The target was a MarR family transcriptional regulator from Cyanophyceae, possibly just one domain of it. The site lay mainly along its C-terminal helical stretch and tail, where arginines mix with hydrophobic side chains. The binder was a 94-residue miniprotein.

Target sequence: MSIAESNSPKKVLYPRKTVERAKVALACSPFQRHLFETMCYQSVSTNAIANVSGTQQGYTKRPLSELAVENALMWLIQVGVLRREVDGQGITDSFRLTPLGRQLVEETQQSWNPTRRDRLSNMLNRWLRLPF

Starting binder: EEDFENFDLDDLLEYFGFESEEELKEFVNERLEEYPIPSDPEEFLKAMFNKFPIYDGIPPKELLLIFLSVMYIKKGIPPSELNEEFKKYVKEKQ

Modelled complex:
Amino acid sequence: MSIAESNSPKKVLYPRKTVERAKVALACSPFQRHLFETMCYQSVSTNAIANVSGTQQGYTKRPLSELAVENALMWLIQVGVLRREVDGQGITDSFRLTPLGRQLVEETQQSWNPTRRDRLSNMLNRWLRLPF
Amino acid sequence: EEDFENFDLDDLLEYFGFESEEELKEFVNERLEEYPIPSDPEEFLKAMFNKFPIYDGIPPKELLLIFLSVMYIKKGIPPSELNEEFKKYVKEKQ
């Protein structure tokens, strides 16, 4: 006997697997919540996030190279959390939250604390799916 | 210097919080479906570190446990055989 007439819960705008992948990627990223809070109202450049600047501004716990920052930001773009900002001169070196990214940041008021399973999931989703 | 312990299947299950080998296998296979993984563990390990440098927030121990889990689940290679491969690679990088 099925439960008659239960309405589906309201669906989020995104597929569940898309949201799960993005949540895990966001939580496992090397960036602090302050970076994403800043991105809610302005774009942020790679230069601001990298090296000592990123640590001084509270975007990272310790200095990250520009390459490490760029690689981490690119993964967040692939999962739909971020996008590059574009202006009249083309693609910039600055990044903004997508609507999905904003939703995920607003769902929590604390720094993320990914579990060991979350980190395993992110690793499997991210780099073990890329060509060798 | 050898800071890493030798790990077995029970260590993998405990570290990630799986209750059984079947749960770990399902978790890995659901996420790493048909992705081609090198058959040679050394080749896979080199590709792993060259393609994706270690980030903050991923301890070297955790990277080893991920490597062991993937090779065991996808290639059937016991973790005990792979612990020495990882240690050898780490020494070569020093």

All structures and binding effects here came from computer prediction, not laboratory testing. Each variant carried mutations in the binder and was compared with the current lead, initially the starting design.

## Variant 1: positions 44 and 51

The mutations were F to M at position 44 and K to R at position 51. F44 had packed against target W127, L128 and F132, while K51 had touched target F132 and hydrogen-bonded to the P131 backbone. Predicted binding was improved, and this became the current lead. M44 made no steady contact, but R51 kept the hydrogen bond and lay against target W127 and L130. Arginine's broad, flat end may suit that hydrophobic surface, though neither mutation was tested alone.

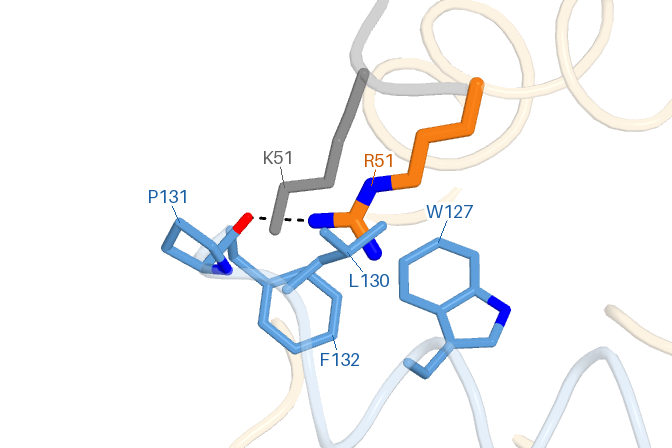
K to R at position 51 near target W127, L130, P131 and F132, with the old side chain gray, the new one orange and target residues blue. In every panel, a dashed line is a polar contact in that particular model; the text counts only contacts that most of the models share.

## Variant 2: positions 34 and 54

Next came E to D at position 34 and I to E at position 54, both in loops. E34 had no steady contact, and I54 only grazed target N71 and R126. Modelled binding stayed level, so the lead stood. D34 remained unengaged and E54 rested on target A68, suggesting that both positions were peripheral.

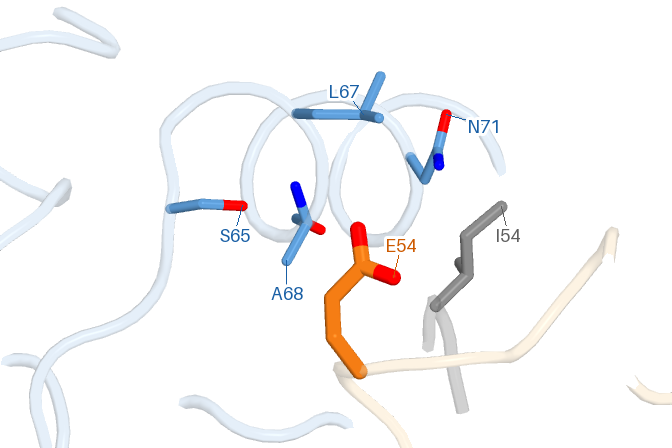
I to E at position 54 near target S65, L67, A68 and N71, with the old binder overlaid on the new pose.

## Variant 3: positions 54 and 67

I to E at position 54, the residue grazing target N71 and R126, was paired with F to Y at position 67, which had no steady contact. The pair didn't move predicted binding and was set aside. E54 brushed target N71, and Y67's added hydroxyl found no target partner.

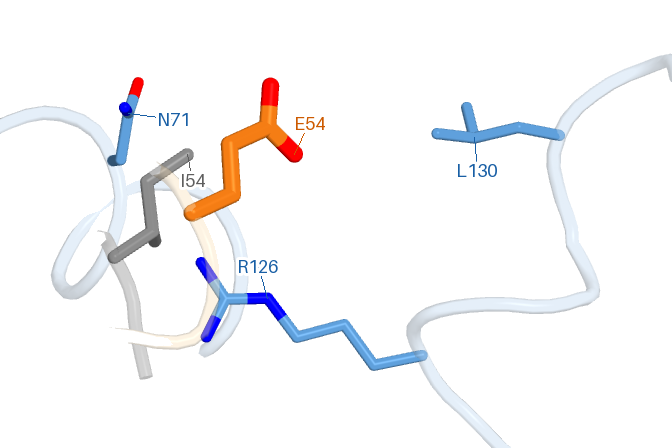
I to E at position 54 near target N71, R126 and L130.

## Variant 4: positions 35 and 66

This variant had Y to K at position 35 and I to G at position 66. Y35 had packed on target L128 and hydrogen-bonded to its backbone, and I66 had sat against target L120 and M123. Predicted binding was improved, so both mutations joined the lead.

K35 hydrogen-bonded to the target backbone at L128 and L130 and packed against L128 and F132. A lysine amine suits the exposed carbonyls at a helix end. G66 made little contact, but binder V70 now reached target W127 and M44 reached F132, while R51 left W127. Removing bulk may have let the binder settle differently, so either mutation could have contributed.

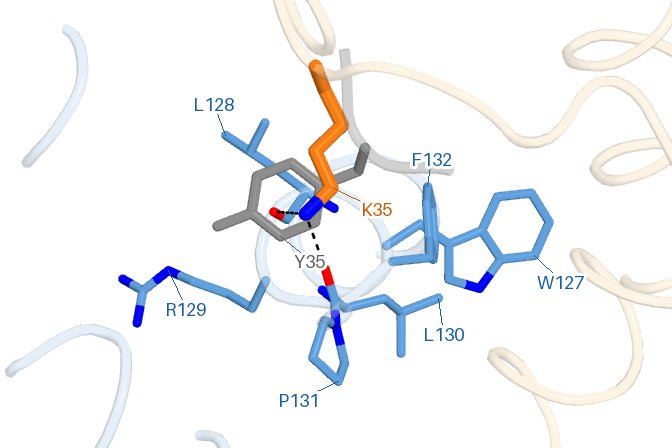
Y to K at position 35 beside target residues W127 through F132.

## Variant 5: positions 48 and 67

Here the mutations were M to I at position 48 and F to Y at position 67. M48 had packed on target W127, which F67 only skimmed. Computed binding stayed level, and neither was kept. Both replacements reproduced the old contacts, so another aliphatic side chain apparently served at 48.

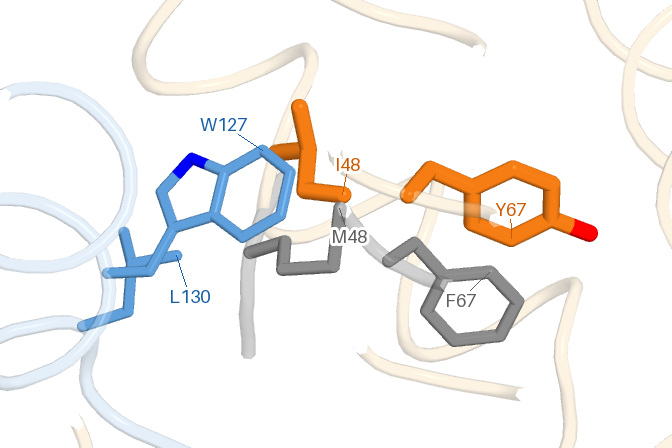
M to I at position 48 and F to Y at position 67 near target W127 and L130.

## Variant 6: positions 31 and 54

R to Q at position 31 came with I to E at position 54. R31 had hydrogen-bonded to target S121 and lain along S121 and L124, whereas I54 now had no steady contact. The combination impaired predicted binding and was dropped. Q31 kept those contacts and E54 hydrogen-bonded to target S65, but binder I37 lost target F132. Since E54 had been tolerated before, suspicion fell on position 31.

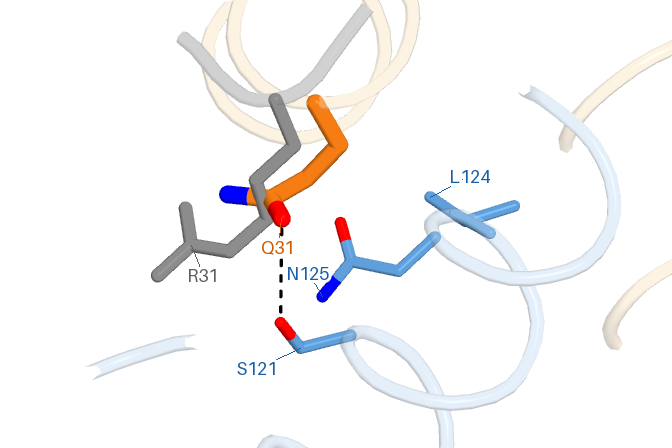
R to Q at position 31 near target S121, L124 and N125.

## Variant 7: positions 48 and 54

This one combined M to I at position 48, which packed on target W127, with I to E at the unengaged position 54. Predicted binding was preserved, and the lead stayed. I48 still covered target W127, while E54 touched target A68 and formed a salt bridge with R126. An exposed ion pair often adds little because it competes with water.

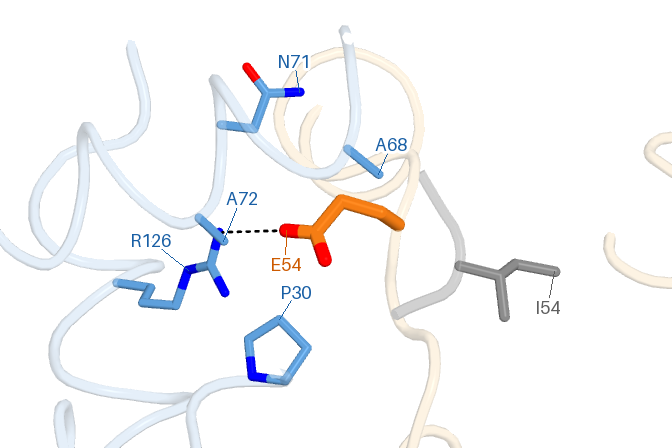
I to E at position 54 near target A68, N71 and R126, with the old binder overlaid on the new pose.

## Variant 8: positions 15 and 32

The mutations were Y to R at position 15 and L to F at position 32. Y15 had packed on target R116 and made a backbone hydrogen bond to it, and L32 had nestled against target L124, W127 and L128. Modelled binding dropped sharply, and the variant was discarded. With no reliable placement of the binder, I could only guess at repulsion from target R116 or crowding by the larger ring at 32.

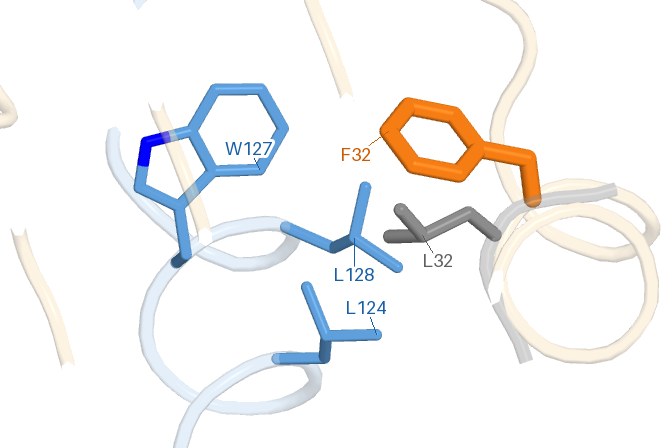
L to F at position 32 near target L124, W127 and L128.

## Variant 9: positions 27 and 30

F to L at position 27 accompanied E to D at position 30. F27 had spanned target R117, L120, S121 and L124. E30 had formed a salt bridge with target R16, close to the like-charged E20. Together they left predicted binding about where it was, and neither was adopted. L27 held only the target leucines, while D30 paired with target K17 and binder R31 with target E20. The new ion pairs may have offset the lost packing.

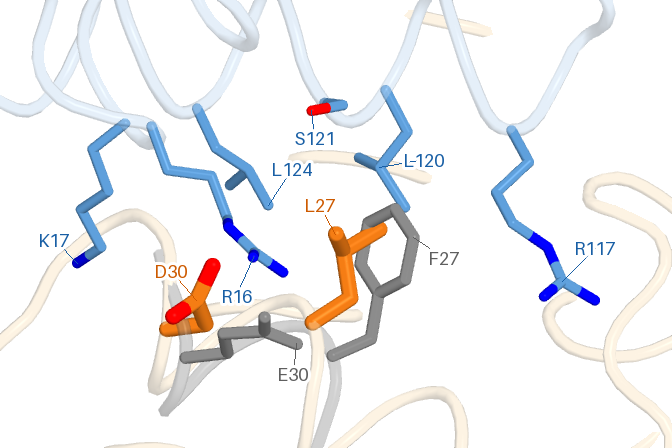
F to L at position 27 and E to D at position 30 near target R16, K17, R117, L120, S121 and L124.

## Variant 10: positions 35 and 55

This variant carried K to R at position 35 and Y to K at position 55. K35 had bonded to the backbone of target L128 and L130, and Y55 had lightly touched target W127. Predicted binding was severely impaired, so the lead stood. R35 lost those hydrogen bonds and sat near target R21 and R129, while K55 made no steady contact. Binder I37, P38 and A47 all lost target F132. Charge repulsion may have loosened the grip on the tail.

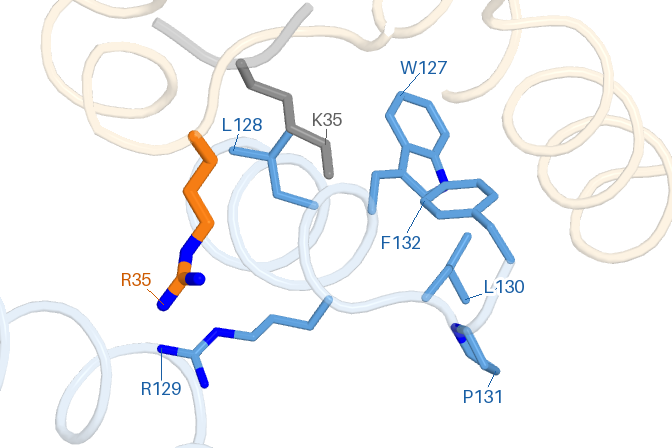
K to R at position 35 beside target residues W127 through F132.

## Variant 11: positions 36 and 55

Next were P to V at position 36 and Y to H at position 55, where the old residues had only brushed target F132 and W127, respectively. Computed binding fell steeply, and both were rejected. No dependable pose emerged, and such light contacts didn't explain the loss. The proline or tyrosine may have supported the binder's own shape.

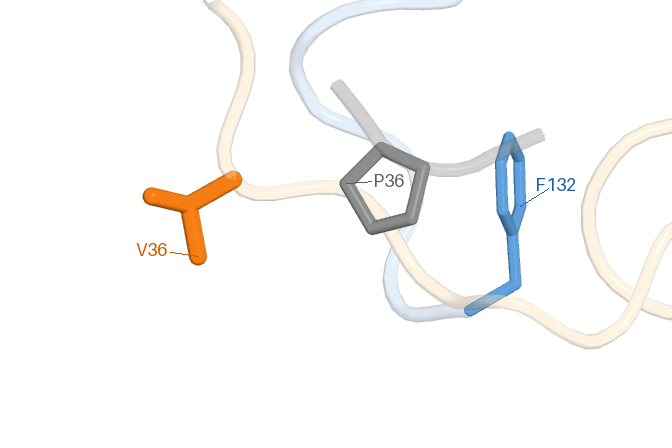
P to V at position 36 near target F132, with the variant overlaid on the earlier design's pose.

## Variant 12: positions 31 and 47

R to Q at position 31 was joined by A to I at position 47. R31 had engaged target S121 and L124, and A47 had packed on target F132. The pair weakened predicted binding and wasn't kept. Q31 retained its hydrogen bond, but I47 left target F132 and merely skimmed W127. Binder K35 also lost its bond to target L130. Isoleucine may have been too bulky beside the tail, though Q31 remained a suspect.

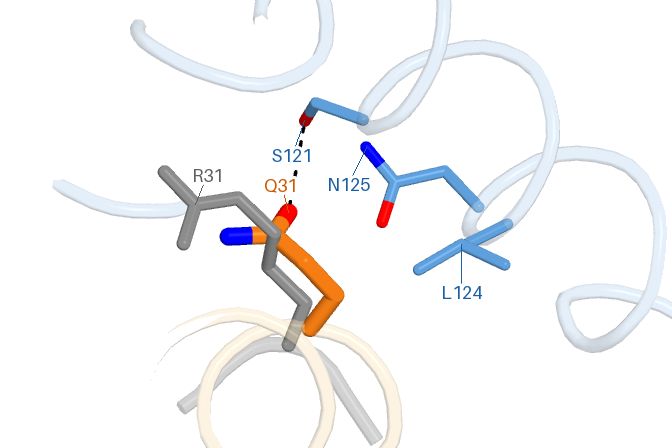
R to Q at position 31 beside target S121, L124 and N125.

## Variant 13: positions 27 and 53

The mutations were F to L at position 27 and P to A at position 53. F27 had covered the target helix from R117 to L124, and P53 had grazed target N71. Predicted binding was impaired, and the lead stayed. L27 reached only target L120, A53 made no steady contact, and binder I37 lost target F132. Leucine's smaller footprint may have gone uncompensated this time, or the loop may have needed proline's stiffness.

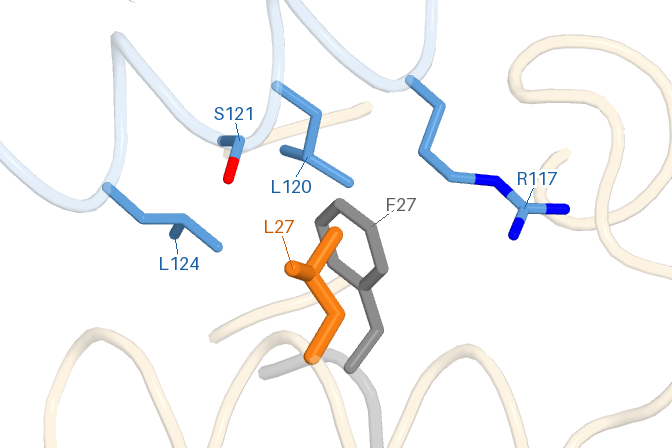
F to L at position 27 near target R117, L120, S121 and L124.

## Variant 14: positions 16 and 37

This one had F to N at position 16 and I to Y at position 37. F16 had packed on target R116 and L120, with a backbone hydrogen bond to R117, and I37 had rested on target F132. Modelled binding dropped heavily, and the variant was abandoned. The binder couldn't be placed with confidence. Asparagine probably gave up hydrophobic cover, and tyrosine may have crowded the tail.

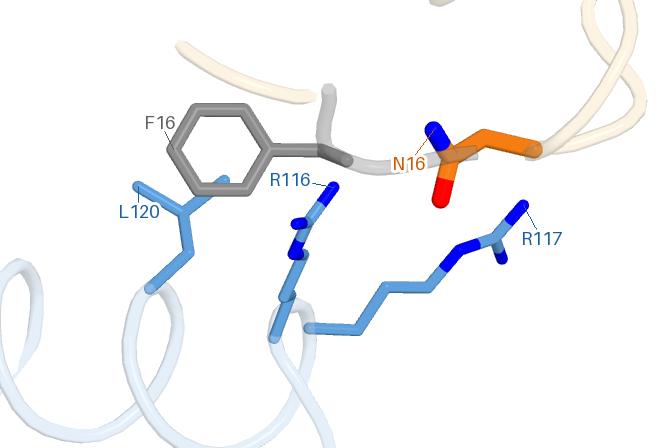
F to N at position 16 near target R116, R117 and L120, with the variant overlaid on the earlier design's pose.

## Variant 15: positions 16 and 31

F to V at position 16 came with R to I at position 31. F16 had contacted target R116, R117 and L120, and R31 had contacted target S121 and L124. These mutations lowered predicted binding and were dropped. V16 touched only target R117, and I31 kept the packing but couldn't hydrogen-bond to target S121. Both shorter side chains plausibly cost something.

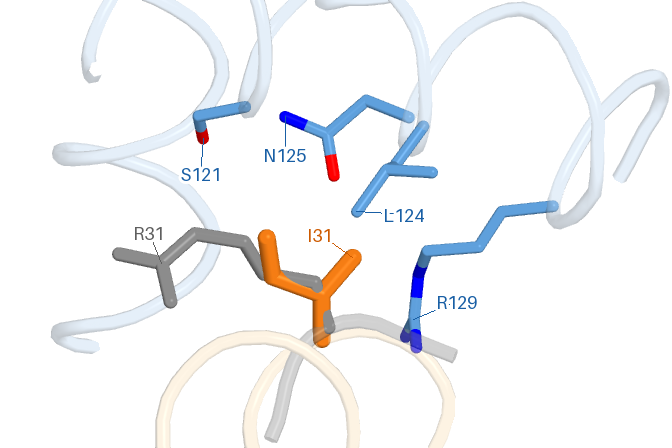
R to I at position 31 near target S121, L124, N125 and R129.

## Variant 16: positions 30 and 37

Here E to L at position 30 was paired with I to V at position 37. E30 had bridged to target R16, and I37 had packed on target F132. Predicted binding was greatly impaired, so the lead stood. Neither replacement held a steady contact, and the pose shifted, separating binder L32 from target L128 and binder E62 from its salt bridge with R119. The lost charge, the shorter side chain or both may have unseated the binder.

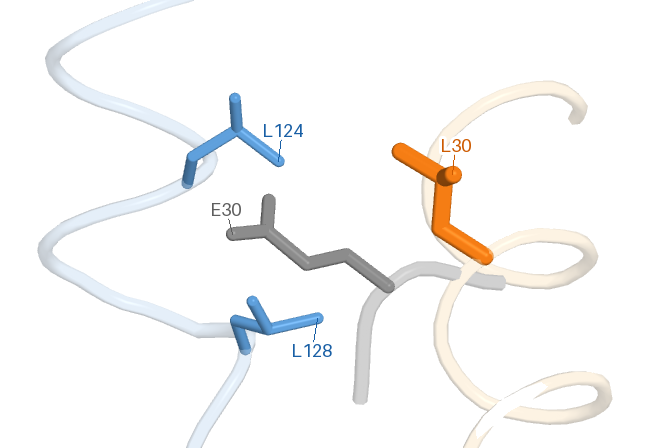
E to L at position 30 with target L124 and L128, and the old binder overlaid on the new pose.

## Variant 17: positions 15 and 62

The mutations were Y to E at position 15 and E to G at position 62. Y15 had lain against target R116, and E62 had packed and formed a salt bridge with target R119. Computed binding dropped, and neither was retained. E15 kept the backbone hydrogen bond and gained a salt bridge to target R116, while G62 only grazed target M123. The new ion pair apparently didn't repay the lost ring packing and R119 contact.

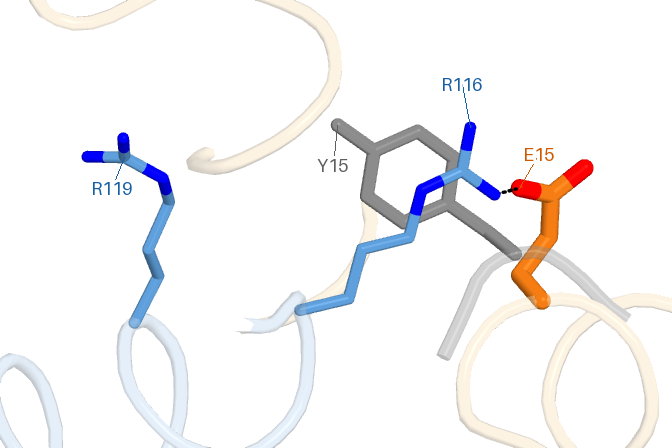
Y to E at position 15 near target R116 and R119.

## Variant 18: positions 15 and 33

Y to E at position 15 was combined with E to D at position 33. Y15 had packed and hydrogen-bonded at target R116, and E33 had formed a salt bridge with target K17. The pair greatly weakened predicted binding and was discarded. E15 bridged to target R116 but lost the packing and hydrogen bond. D33 made no steady contact, perhaps being too short to reach target K17.

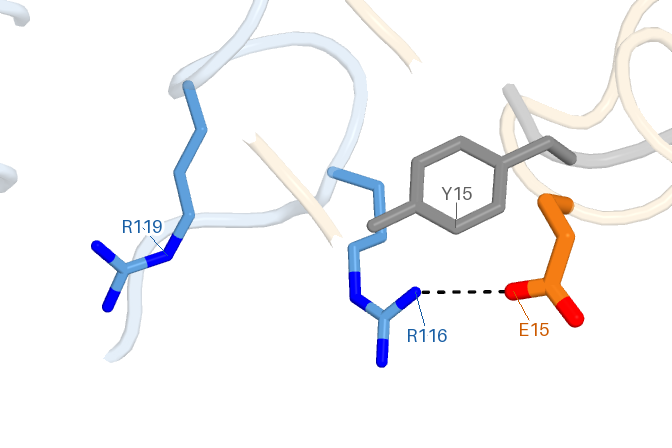
Y to E at position 15 beside target R116 and R119.

## What the predictions favored

The best design was variant 4, carrying M44, R51, K35 and G66. Its predicted binding was far better than the starting design's, with a confidently modelled interface.

Final binder: EEDFENFDLDDLLEYFGFESEEELKEFVNERLEEKPIPSDPEEMLKAMFNRFPIYDGIPPKELLLGFLSVMYIKKGIPPSELNEEFKKYVKEKQ

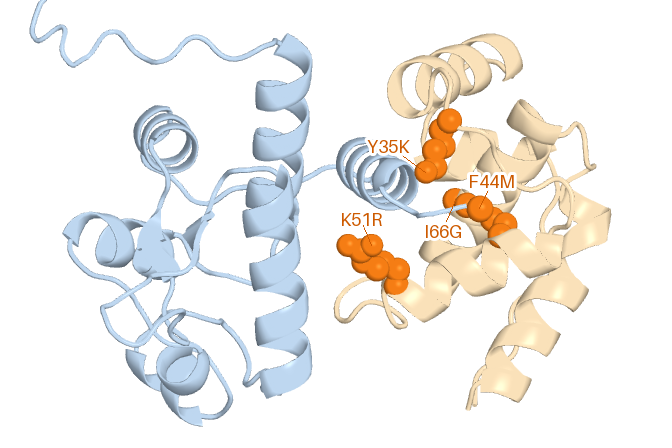
The final complex, with the target pale blue, the binder pale orange and side chains that differ from the start as orange spheres.

Because mutations came in pairs, preferences at single positions remained inferences. Along the target's R116 to L124 stretch, the predictions favored aromatic binder residues at 15, 16, 18 and 27, although leucine at 27 passed in one pairing, plus arginine at 31. Acidic binder residues at 23, 30, 33 and 62 met target R117, R16, K17 and R119, respectively.

Around target W127 through F132, the favored arrangement was lysine at binder position 35 to bond with the backbone, arginine at 51, and nonpolar packing from L32, I37, P38, M44, A47, M48 and V70, with glycine at 66. Positions 34, 54 and 67 tolerated the mutations tried, as did 48, without predicted gain.

The predictions argued against swapping the aromatics at 15 and 16 for charged or small residues, replacing R31 or Y55, resizing I37, or putting arginine at 35 near the target's own arginines. On this arginine-rich site, they favored keeping the hydrophobic packing over trading it for another salt bridge.